# Mutating an antibody Fv against a DUF1918 domain-containing protein

The target is a DUF1918 domain-containing protein from Micrococcaceae.

Target sequence: MPVDKNTVVHSCHELTAGDEIVARSMGSLVHRGRVAERVPDHGLFWIMDELSGGRRLLDMSDLEIVRVPSAAIPANTNTEQTAD

Starting Fv, numbered sequentially along each chain: VH: QVQLQQSDAELVKPGASVKISCKASGYDFPRSYMHWAKQKPEQGLEWIGYINARNLNTKYNEKFKGKATLTADKSSSTAYMQLNSLTSEDSAVYFCKRGALSHWGQGTTLTVSS VL: DIQMTQSPASLSVSVGETVTITCRASENIGDVLAWYQQKQGKSPQLLVYAASTLADGVPSRFSGSGSGTQYSLKINSLQSEDFGSYYCQHPYSIPATFGGGTRLEIK

Computed backbone of the complex, before any changes:
Amino acid sequence: MPVDKNTVVHSCHELTAGDEIVARSMGSLVHRGRVAERVPDHGLFWIMDELSGGRRLLDMSDLEIVRVPSAAIPANTNTEQTAD
Amino acid sequence: QVQLQQSDAELVKPGASVKISCKASGYDFPRSYMHWAKQKPEQGLEWIGYINARNLNTKYNEKFKGKATLTADKSSSTAYMQLNSLTSEDSAVYFCKRGALSHWGQGTTLTVSS
Amino acid sequence: DIQMTQSPASLSVSVGETVTITCRASENIGDVLAWYQQKQGKSPQLLVYAASTLADGVPSRFSGSGSGTQYSLKINSLQSEDFGSYYCQHPYSIPATFGGGTRLEIK
Repeated sequence: MPVDKNTVVHSCHELTAGDEIVARSMGSLVHRGRVAERVPDHGLFWIMDELSGGRRLLDMSDLEIVRVPSAAIPANTNTEQTAD
Repeated sequence: QVQLQQSDAELVKPGASVKISCKASGYDFPRSYMHWAKQKPEQGLEWIGYINARNLNTKYNEKFKGKATLTADKSSSTAYMQLNSLTSEDSAVYFCKRGALSHWGQGTTLTVSS
Repeated sequence: DIQMTQSPASLSVSVGETVTITCRASENIGDVLAWYQQKQGKSPQLLVYAASTLADGVPSRFSGSGSGTQYSLKINSLQSEDFGSYYCQHPYSIPATFGGGTRLEIK
């Protein structure tokens, strides 16, 4: 079965609540989570941060936002997964 | 290391236009929204609008539609704000800022005097 | 448009005192509220975002609180470098309205 590709997000209008995203700064993953609720496009949106378990407000201007397939777990989680 | 360098102060006559520049460095300019704000001494800060530097989409505070025009040049990493039909009410310090919450430029003082 | 009513407009206090500045939104803004500090002749600097999250490098004597339409910035044990102007903002809506500001002056 084909898997959806990662998509770089350029504005908040491209995000929908429930979308899985990773955020990168300077090429490094710094946040991961699920978009919590839709918001007006000022470059800000909420995620439920996978690592902290709480809400985090992200500024898209500071970060590269990539929408990822919801079934995939990025390698940068602390959850050990021996070879999928 | 993010820097926003705004153009120098301007002294202009009523009815003129000016174009304020905001040159960005230390980040990937097209990835960011550039916001602009106006500050008069006794009236505080007003949000003018933003430009998405990647796709050039803009949003404006209704009060500034027709007064302000936001543009950006990816090749020079520079955002611009043009102010038209200047009056004394446009005398203020104008700031650019990276993103909704991030870094501010140093400000550009505009004085409109007859 | 969302209106942001900030109070007090000015406040004269001494070093070591605790101050509270309030910001009321004309409608529920869902905790999307920022606080900025601006020293004379300088650009504003972010203190708090998301109502209660301190920006990096901001001293712990600053704290933000509130929800819905009512928000506060508290400064415990005021230091000499804390004098200046303070602004709230709801950065989400069009327009992204600022509060009217609070000038914090030394008594």

Every structure and outcome here is a computed prediction, and none is a measurement.

## Round 1: light A50D

Predicted binding is weaker with light A50D. In the parent sequence, this CDR-L2 alanine rests against target Trp46 and Leu57. The model cannot place the mutant reliably, so there are no new contacts to inspect. A reasonable inference is that aspartate is too large and too polar here, since neither hydrophobic neighbor would repay the cost of stripping water from a carboxylate.

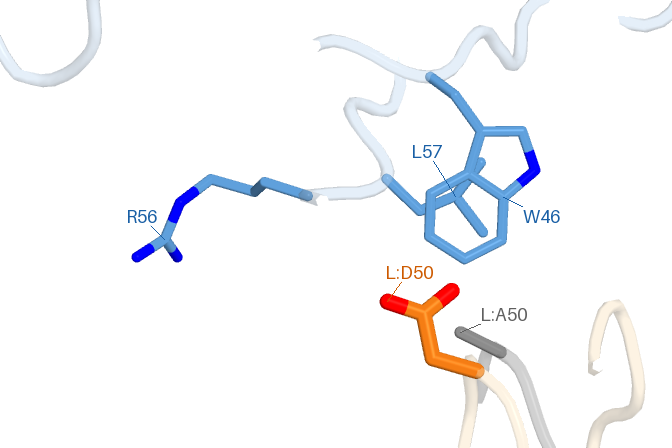
Light A50D near target Trp46, Arg56 and Leu57, with the old side chain in gray, the new one in orange and the target residues in blue. In every panel, a dashed line is a polar contact in that particular model; only those that persist from model to model count as bonds in the text.

## Round 2: heavy A100Q

Heavy A100Q, in CDR-H3, is expected to hurt. The alanine touches target Leu44 while its backbone hydrogen-bonds to target Asp59, which holds the loop close to the surface. No dependable binding geometry emerges for glutamine. Its longer side chain may simply lack room, and the alanine stays.

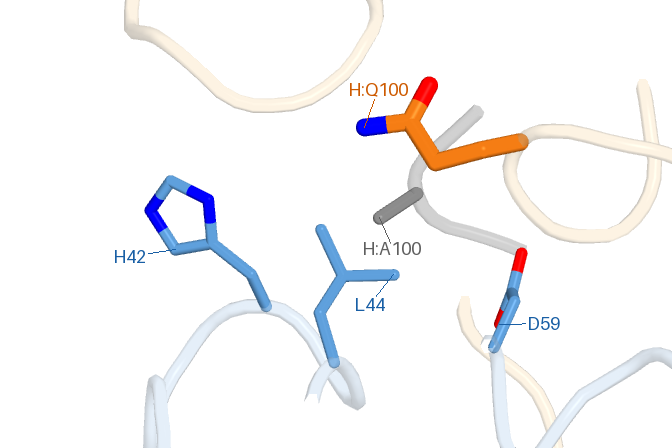
Heavy A100Q beside target His42, Leu44 and Asp59.

## Round 3: light Y92F

The predicted effect of light Y92F is negative. This CDR-L3 tyrosine lies against target Val39 and Leu44, with hydrogen bonds from its hydroxyl to the Leu44 backbone and from its own backbone to target His42. Phenylalanine removes the hydroxyl and offers nothing in exchange, which could explain the loss, although the mutant's placement is too uncertain to confirm it.

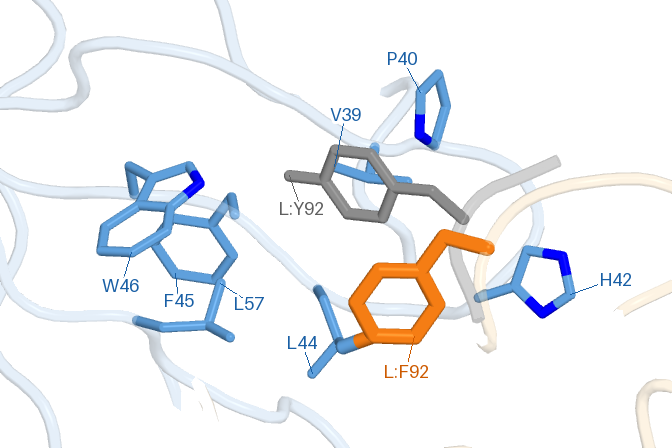
Light Y92F among target Val39, His42, Leu44 and Trp46.

## Round 4: heavy S32G, heavy Y33S and light A50V

Together, heavy S32G, heavy Y33S and light A50V are predicted to destabilize the complex. In CDR-H1, heavy Ser32 hydrogen-bonds to the backbone of target Ser61. Heavy Tyr33 covers the target loop from Asp41 to Gly43 and hydrogen-bonds to Asp41.

Shrinking both residues probably gives up those side-chain contacts, while valine adds bulk beside target Trp46 and Leu57. With simultaneous changes and no trustworthy structure, this round cannot assign blame.

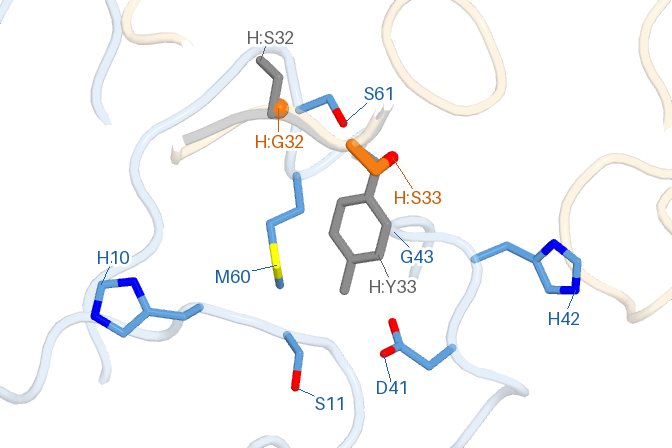
Heavy S32G and Y33S laid onto the parent's pose, near target Asp41, His42, Gly43 and Ser61.

## Round 5: heavy S32D, Y33S and L101I

By the model, the Fv carrying heavy S32D, Y33S and L101I is less likely to bind. The heavy Tyr33 ring is again removed, and a charge replaces the serine next to target Ser61. In CDR-H3, isoleucine moves a branch closer to the backbone, where heavy Leu101 contacts target Leu44 and hydrogen-bonds to target Asp59. Any of these could matter, and the variant has no settled orientation to help distinguish them.

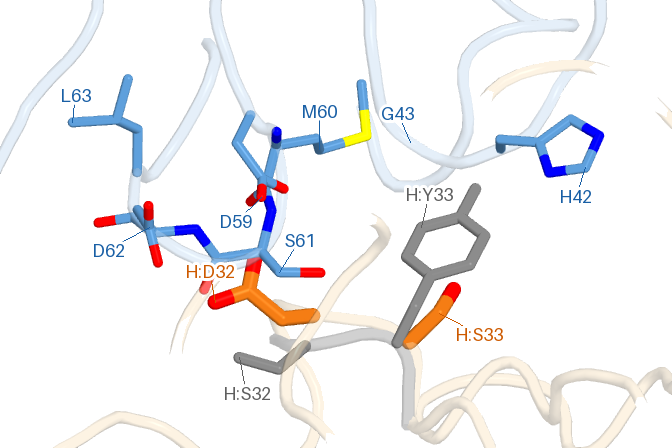
Heavy S32D and Y33S overlaid on the parent's pose, with target His42, Asp59, Ser61 and Asp62.

## Round 6: heavy R98L

Heavy R98L leaves predicted binding about the same. The CDR-H3 arginine forms a salt bridge with target Asp62 and a hydrogen bond to the backbone of target Ser61. Leucine keeps only a packing contact with Ser61, and heavy Ser32 loses its hold on that residue too.

The contacts alone would suggest a loss, so they do not explain the result. Exposed salt bridges can be worth little because water competes for both partners. With no gain, the parent sequence keeps arginine.

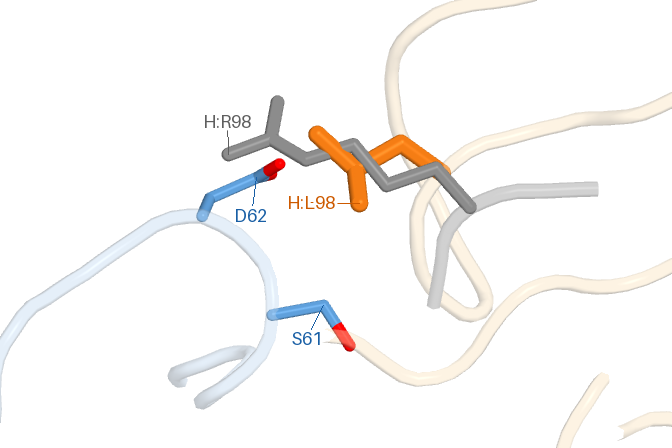
Heavy R98L next to target Ser61 and Asp62.

## Round 7: heavy A100R

With heavy A100R, predicted binding is weaker. The model finds no convincing arrangement to replace the alanine's close fit against target Leu44 and Asp59. Arginine might look attractive near an aspartate, but its result matches that of glutamine, suggesting that limited space outweighs charge pairing here.

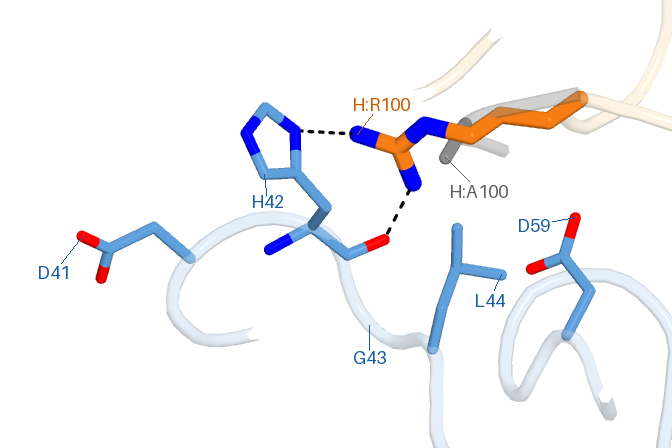
Heavy A100R with target Asp41, His42, Leu44 and Asp59.

## Round 8: heavy L101Q

Heavy L101Q is predicted to destabilize the complex. Leucine makes a hydrophobic contact with target Leu44 and a backbone hydrogen bond to target Asp59. The mutant's contacts cannot be read reliably. Glutamine could in principle keep the backbone bond, so the likelier problem is a polar amide facing a greasy side chain.

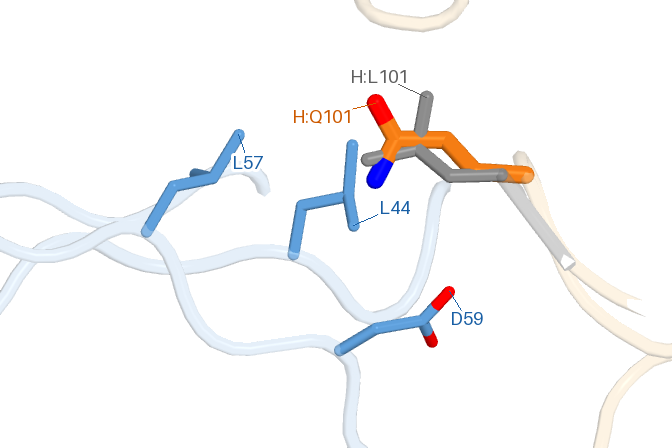
Heavy L101Q near target Leu44, Leu57 and Asp59.

## Round 9: light I94Q

Light I94Q has a negative predicted effect. The CDR-L3 isoleucine leans on target His42, whereas the glutamine variant cannot be positioned with confidence. A flexible polar chain may support that ring less well. The starting Fv is still the parent sequence.

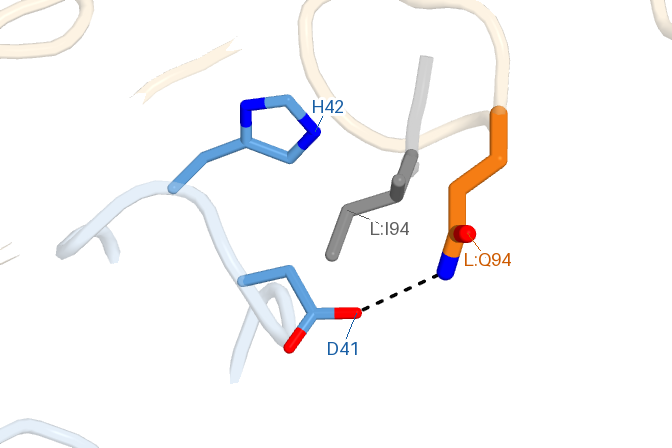
Light I94Q beside target Asp41 and His42.

## Round 10: light Y92W

Predicted binding is stronger with light Y92W. Tryptophan keeps the backbone hydrogen bond to target His42 and the packing against target Leu44. It gives up the tyrosine's side-chain hydrogen bond and its contact with target Val39, but reaches target Pro40, Trp46 and Leu57.

Unlike phenylalanine, the larger indole seems to compensate for the missing hydroxyl by covering more hydrophobic surface. The mutation joins the parent sequence.

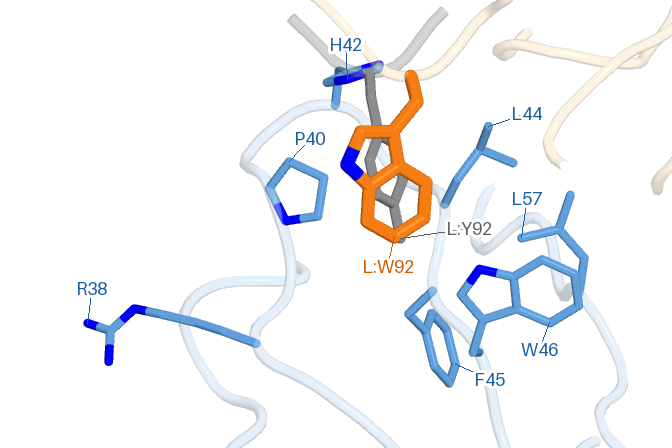
Light Y92W among target Pro40, His42, Leu44, Trp46 and Leu57.

## Round 11: heavy S32Q, Y50W and A100K

Heavy S32Q, Y50W and A100K together make the Fv far less likely to bind, by the model. Each enlarges a contact residue: heavy Ser32 against target Ser61, heavy Tyr50 in CDR-H2 against target Asp41 and His42, and heavy Ala100 against target Leu44. Tryptophan also removes the hydroxyl that bonds to the Asp41 backbone.

No credible complex emerges. Lysine is a suspect given the other long replacements for heavy Ala100, but its share is not isolated. The whole set is dropped.

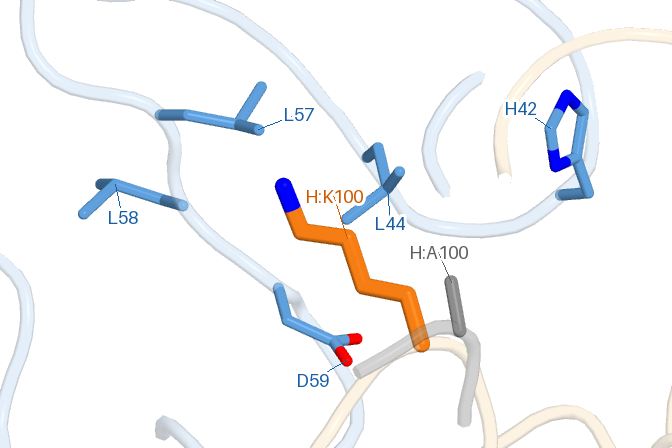
Heavy A100K laid onto the parent's pose, near target His42, Leu44, Leu57 and Asp59.

## Round 12: light S93D

Light S93D is expected to help. The CDR-L3 serine only grazes target His42, and aspartate makes no persistent target contact. Nearby, packing against His42 passes from light Ile94 to light Trp92. A small adjustment of the loop is possible, but the contacts offer no clear explanation. The mutation is carried forward.

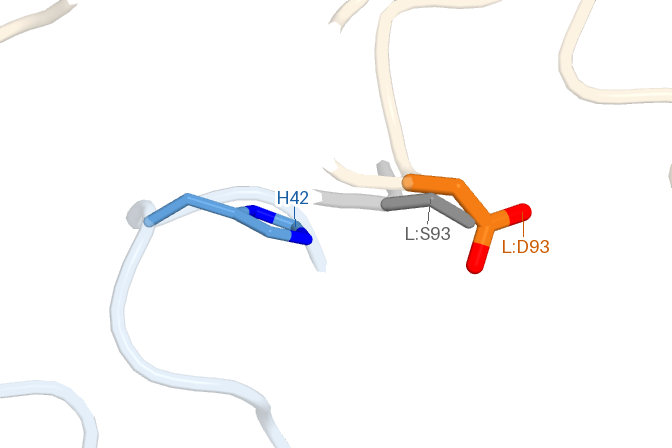
Light S93D with target His42.

## Round 13: heavy Y33R

The predicted effect of heavy Y33R is strongly negative. In the current parent sequence, the tyrosine sits against target His42, hydrogen-bonds to target Asp41 and reaches target Ser61 through its backbone. The arginine variant yields no well-defined binding mode. Despite the nearby acid, arginine apparently cannot replace the ring in these surroundings, so tyrosine is retained.

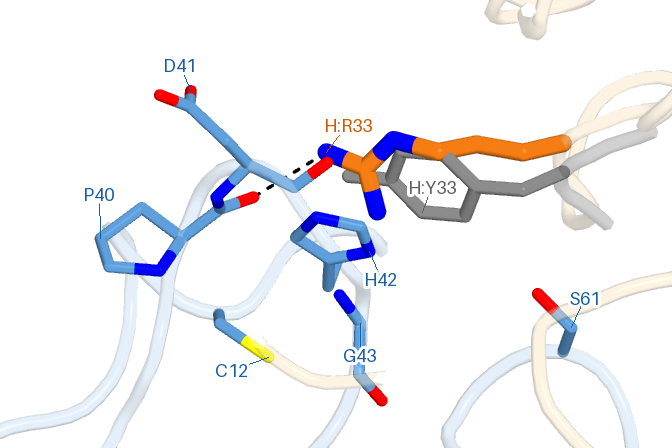
Heavy Y33R near target Asp41, His42, Gly43 and Ser61.

## Round 14: light A50V

On its own, light A50V is expected to hurt. Valine keeps the contact with target Leu57 but loses target Trp46, and the salt bridge between light Asp31 and target Arg55 disappears. New packing of heavy Tyr50 against target Asp41, and of heavy Arg98 against target Ser61, does not make up the difference.

Since both aspartate and valine fare worse than alanine, size looks like the shared problem. Alanine remains in place.

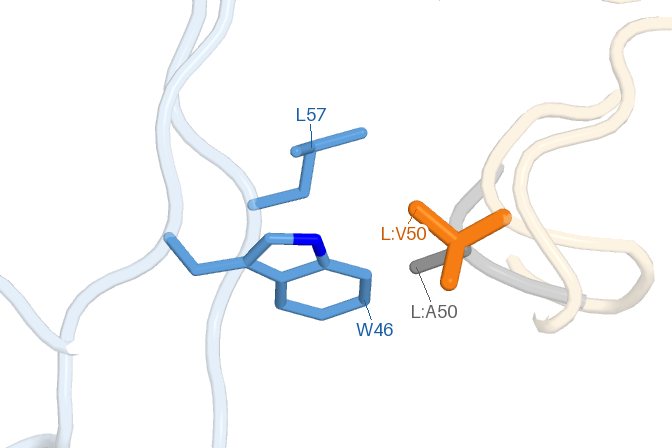
Light A50V beside target Trp46 and Leu57.

## Round 15: light G30K

Light G30K is predicted to stabilize the complex. The CDR-L1 glycine has only marginal contact with target Trp46 and Arg55, and lysine merely brushes Trp46. The larger changes lie elsewhere. Light Trp92 trades target His42 and Leu44 for Val39, light Asp93 takes over the backbone hydrogen bond to His42, and heavy Tyr50 gains contact with target Asp41.

These exchanges do not clearly explain the gain. Replacing glycine may stiffen the loop, or a positive charge may suit this acidic target. Lysine enters the parent sequence.

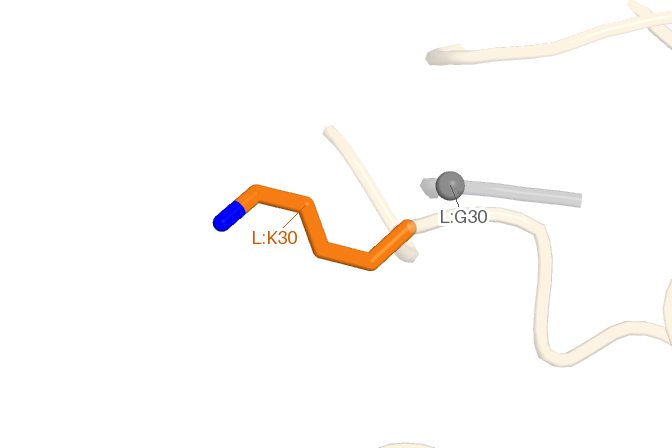
Light G30K, with no target residue close enough to be drawn.

## Round 16: heavy Y33R, light P91L and light W92L

Combining heavy Y33R with light P91L and W92L makes predicted binding stronger. Heavy Arg33 preserves the tyrosine's contact with target His42 and its backbone bond to target Ser61. It loses target Gly43 but adds hydrogen bonds to the backbones of target Asp41 and His42, plus a salt bridge to target Asp84.

In CDR-L3, the proline's contact with target Leu44 and the tryptophan's with target Val39 give way to glancing leucine contacts. Heavy Trp47, a framework residue, now meets target His42, while light Ile94 leaves it and heavy Tyr50 stops packing against target Asp41.

Heavy Y33R alone is strongly unfavorable in round 13, so context matters. The leucines may let arginine settle differently, but the parent sequence has also gained light Lys30, and no single mutation can take the credit. All three are kept.

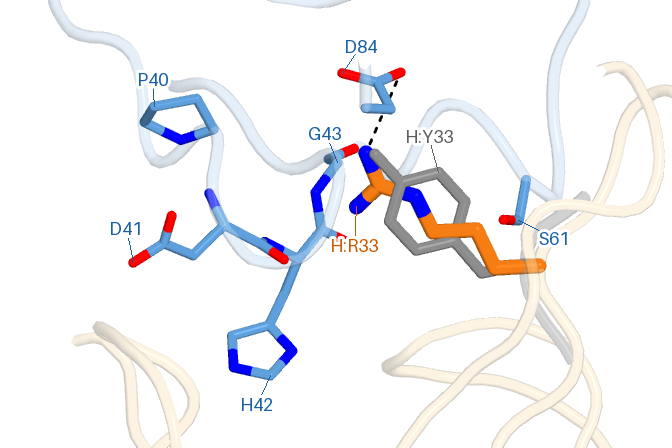
Heavy Y33R with target Asp41, His42, Ser61 and Asp84.

## The resulting design

The best design comes from round 16 and carries heavy Y33R with light G30K, P91L, Y92L and S93D. Its predicted binding is far stronger than that of the starting Fv, with moderate confidence in the modelled interface.

Final sequence: VH: QVQLQQSDAELVKPGASVKISCKASGYDFPRSRMHWAKQKPEQGLEWIGYINARNLNTKYNEKFKGKATLTADKSSSTAYMQLNSLTSEDSAVYFCKRGALSHWGQGTTLTVSS VL: DIQMTQSPASLSVSVGETVTITCRASENIKDVLAWYQQKQGKSPQLLVYAASTLADGVPSRFSGSGSGTQYSLKINSLQSEDFGSYYCQHLLDIPATFGGGTRLEIK

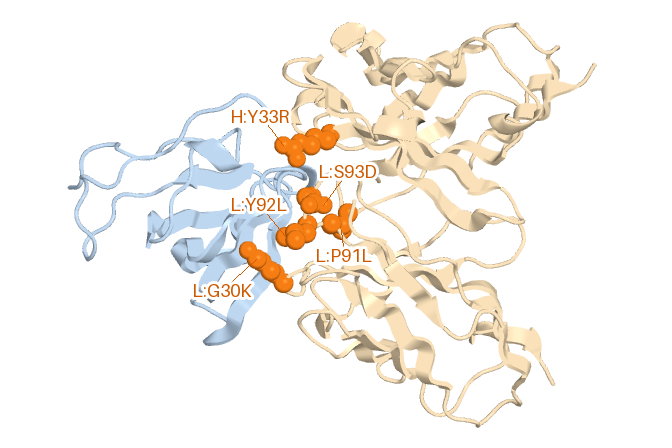
The whole final complex, with the target in pale blue, the binder in pale orange and the side chains that differ from the start as orange spheres.

## What the predictions favor against this target

Against the hydrophobic patch of target Leu44, Trp46 and Leu57, the predictions favor closely fitting nonpolar side chains: alanine at light 50 and heavy 100, and leucine at heavy 101. Those heavy residues also bond to target Asp59 through their backbones.

Around target Asp41 and His42, residues are best chosen as a group. Heavy 33 favors tyrosine in an earlier background, and arginine succeeds only alongside light Lys30, Leu91 and Leu92. As a single change, light 92 favors tryptophan over tyrosine. Light 93 prefers aspartate to serine, and light 94 prefers isoleucine to glutamine.

Complementary charges surround these contacts in the final model. Light Lys30 pairs with target Glu37, a bridge not seen when the lysine first appears. Light Asp31 pairs with target Arg55, and heavy Arg31, Arg33 and Arg98 with target Glu64, Asp84 and Asp62, respectively. Not every bridge appears essential, since leucine does about as well at heavy 98.

The predictions argue against enlarging light Ala50 or heavy Ala100, putting a polar amide at heavy 101 or light 94, trimming light Tyr92 to phenylalanine, or introducing heavy Arg33 without its accompanying light-chain changes.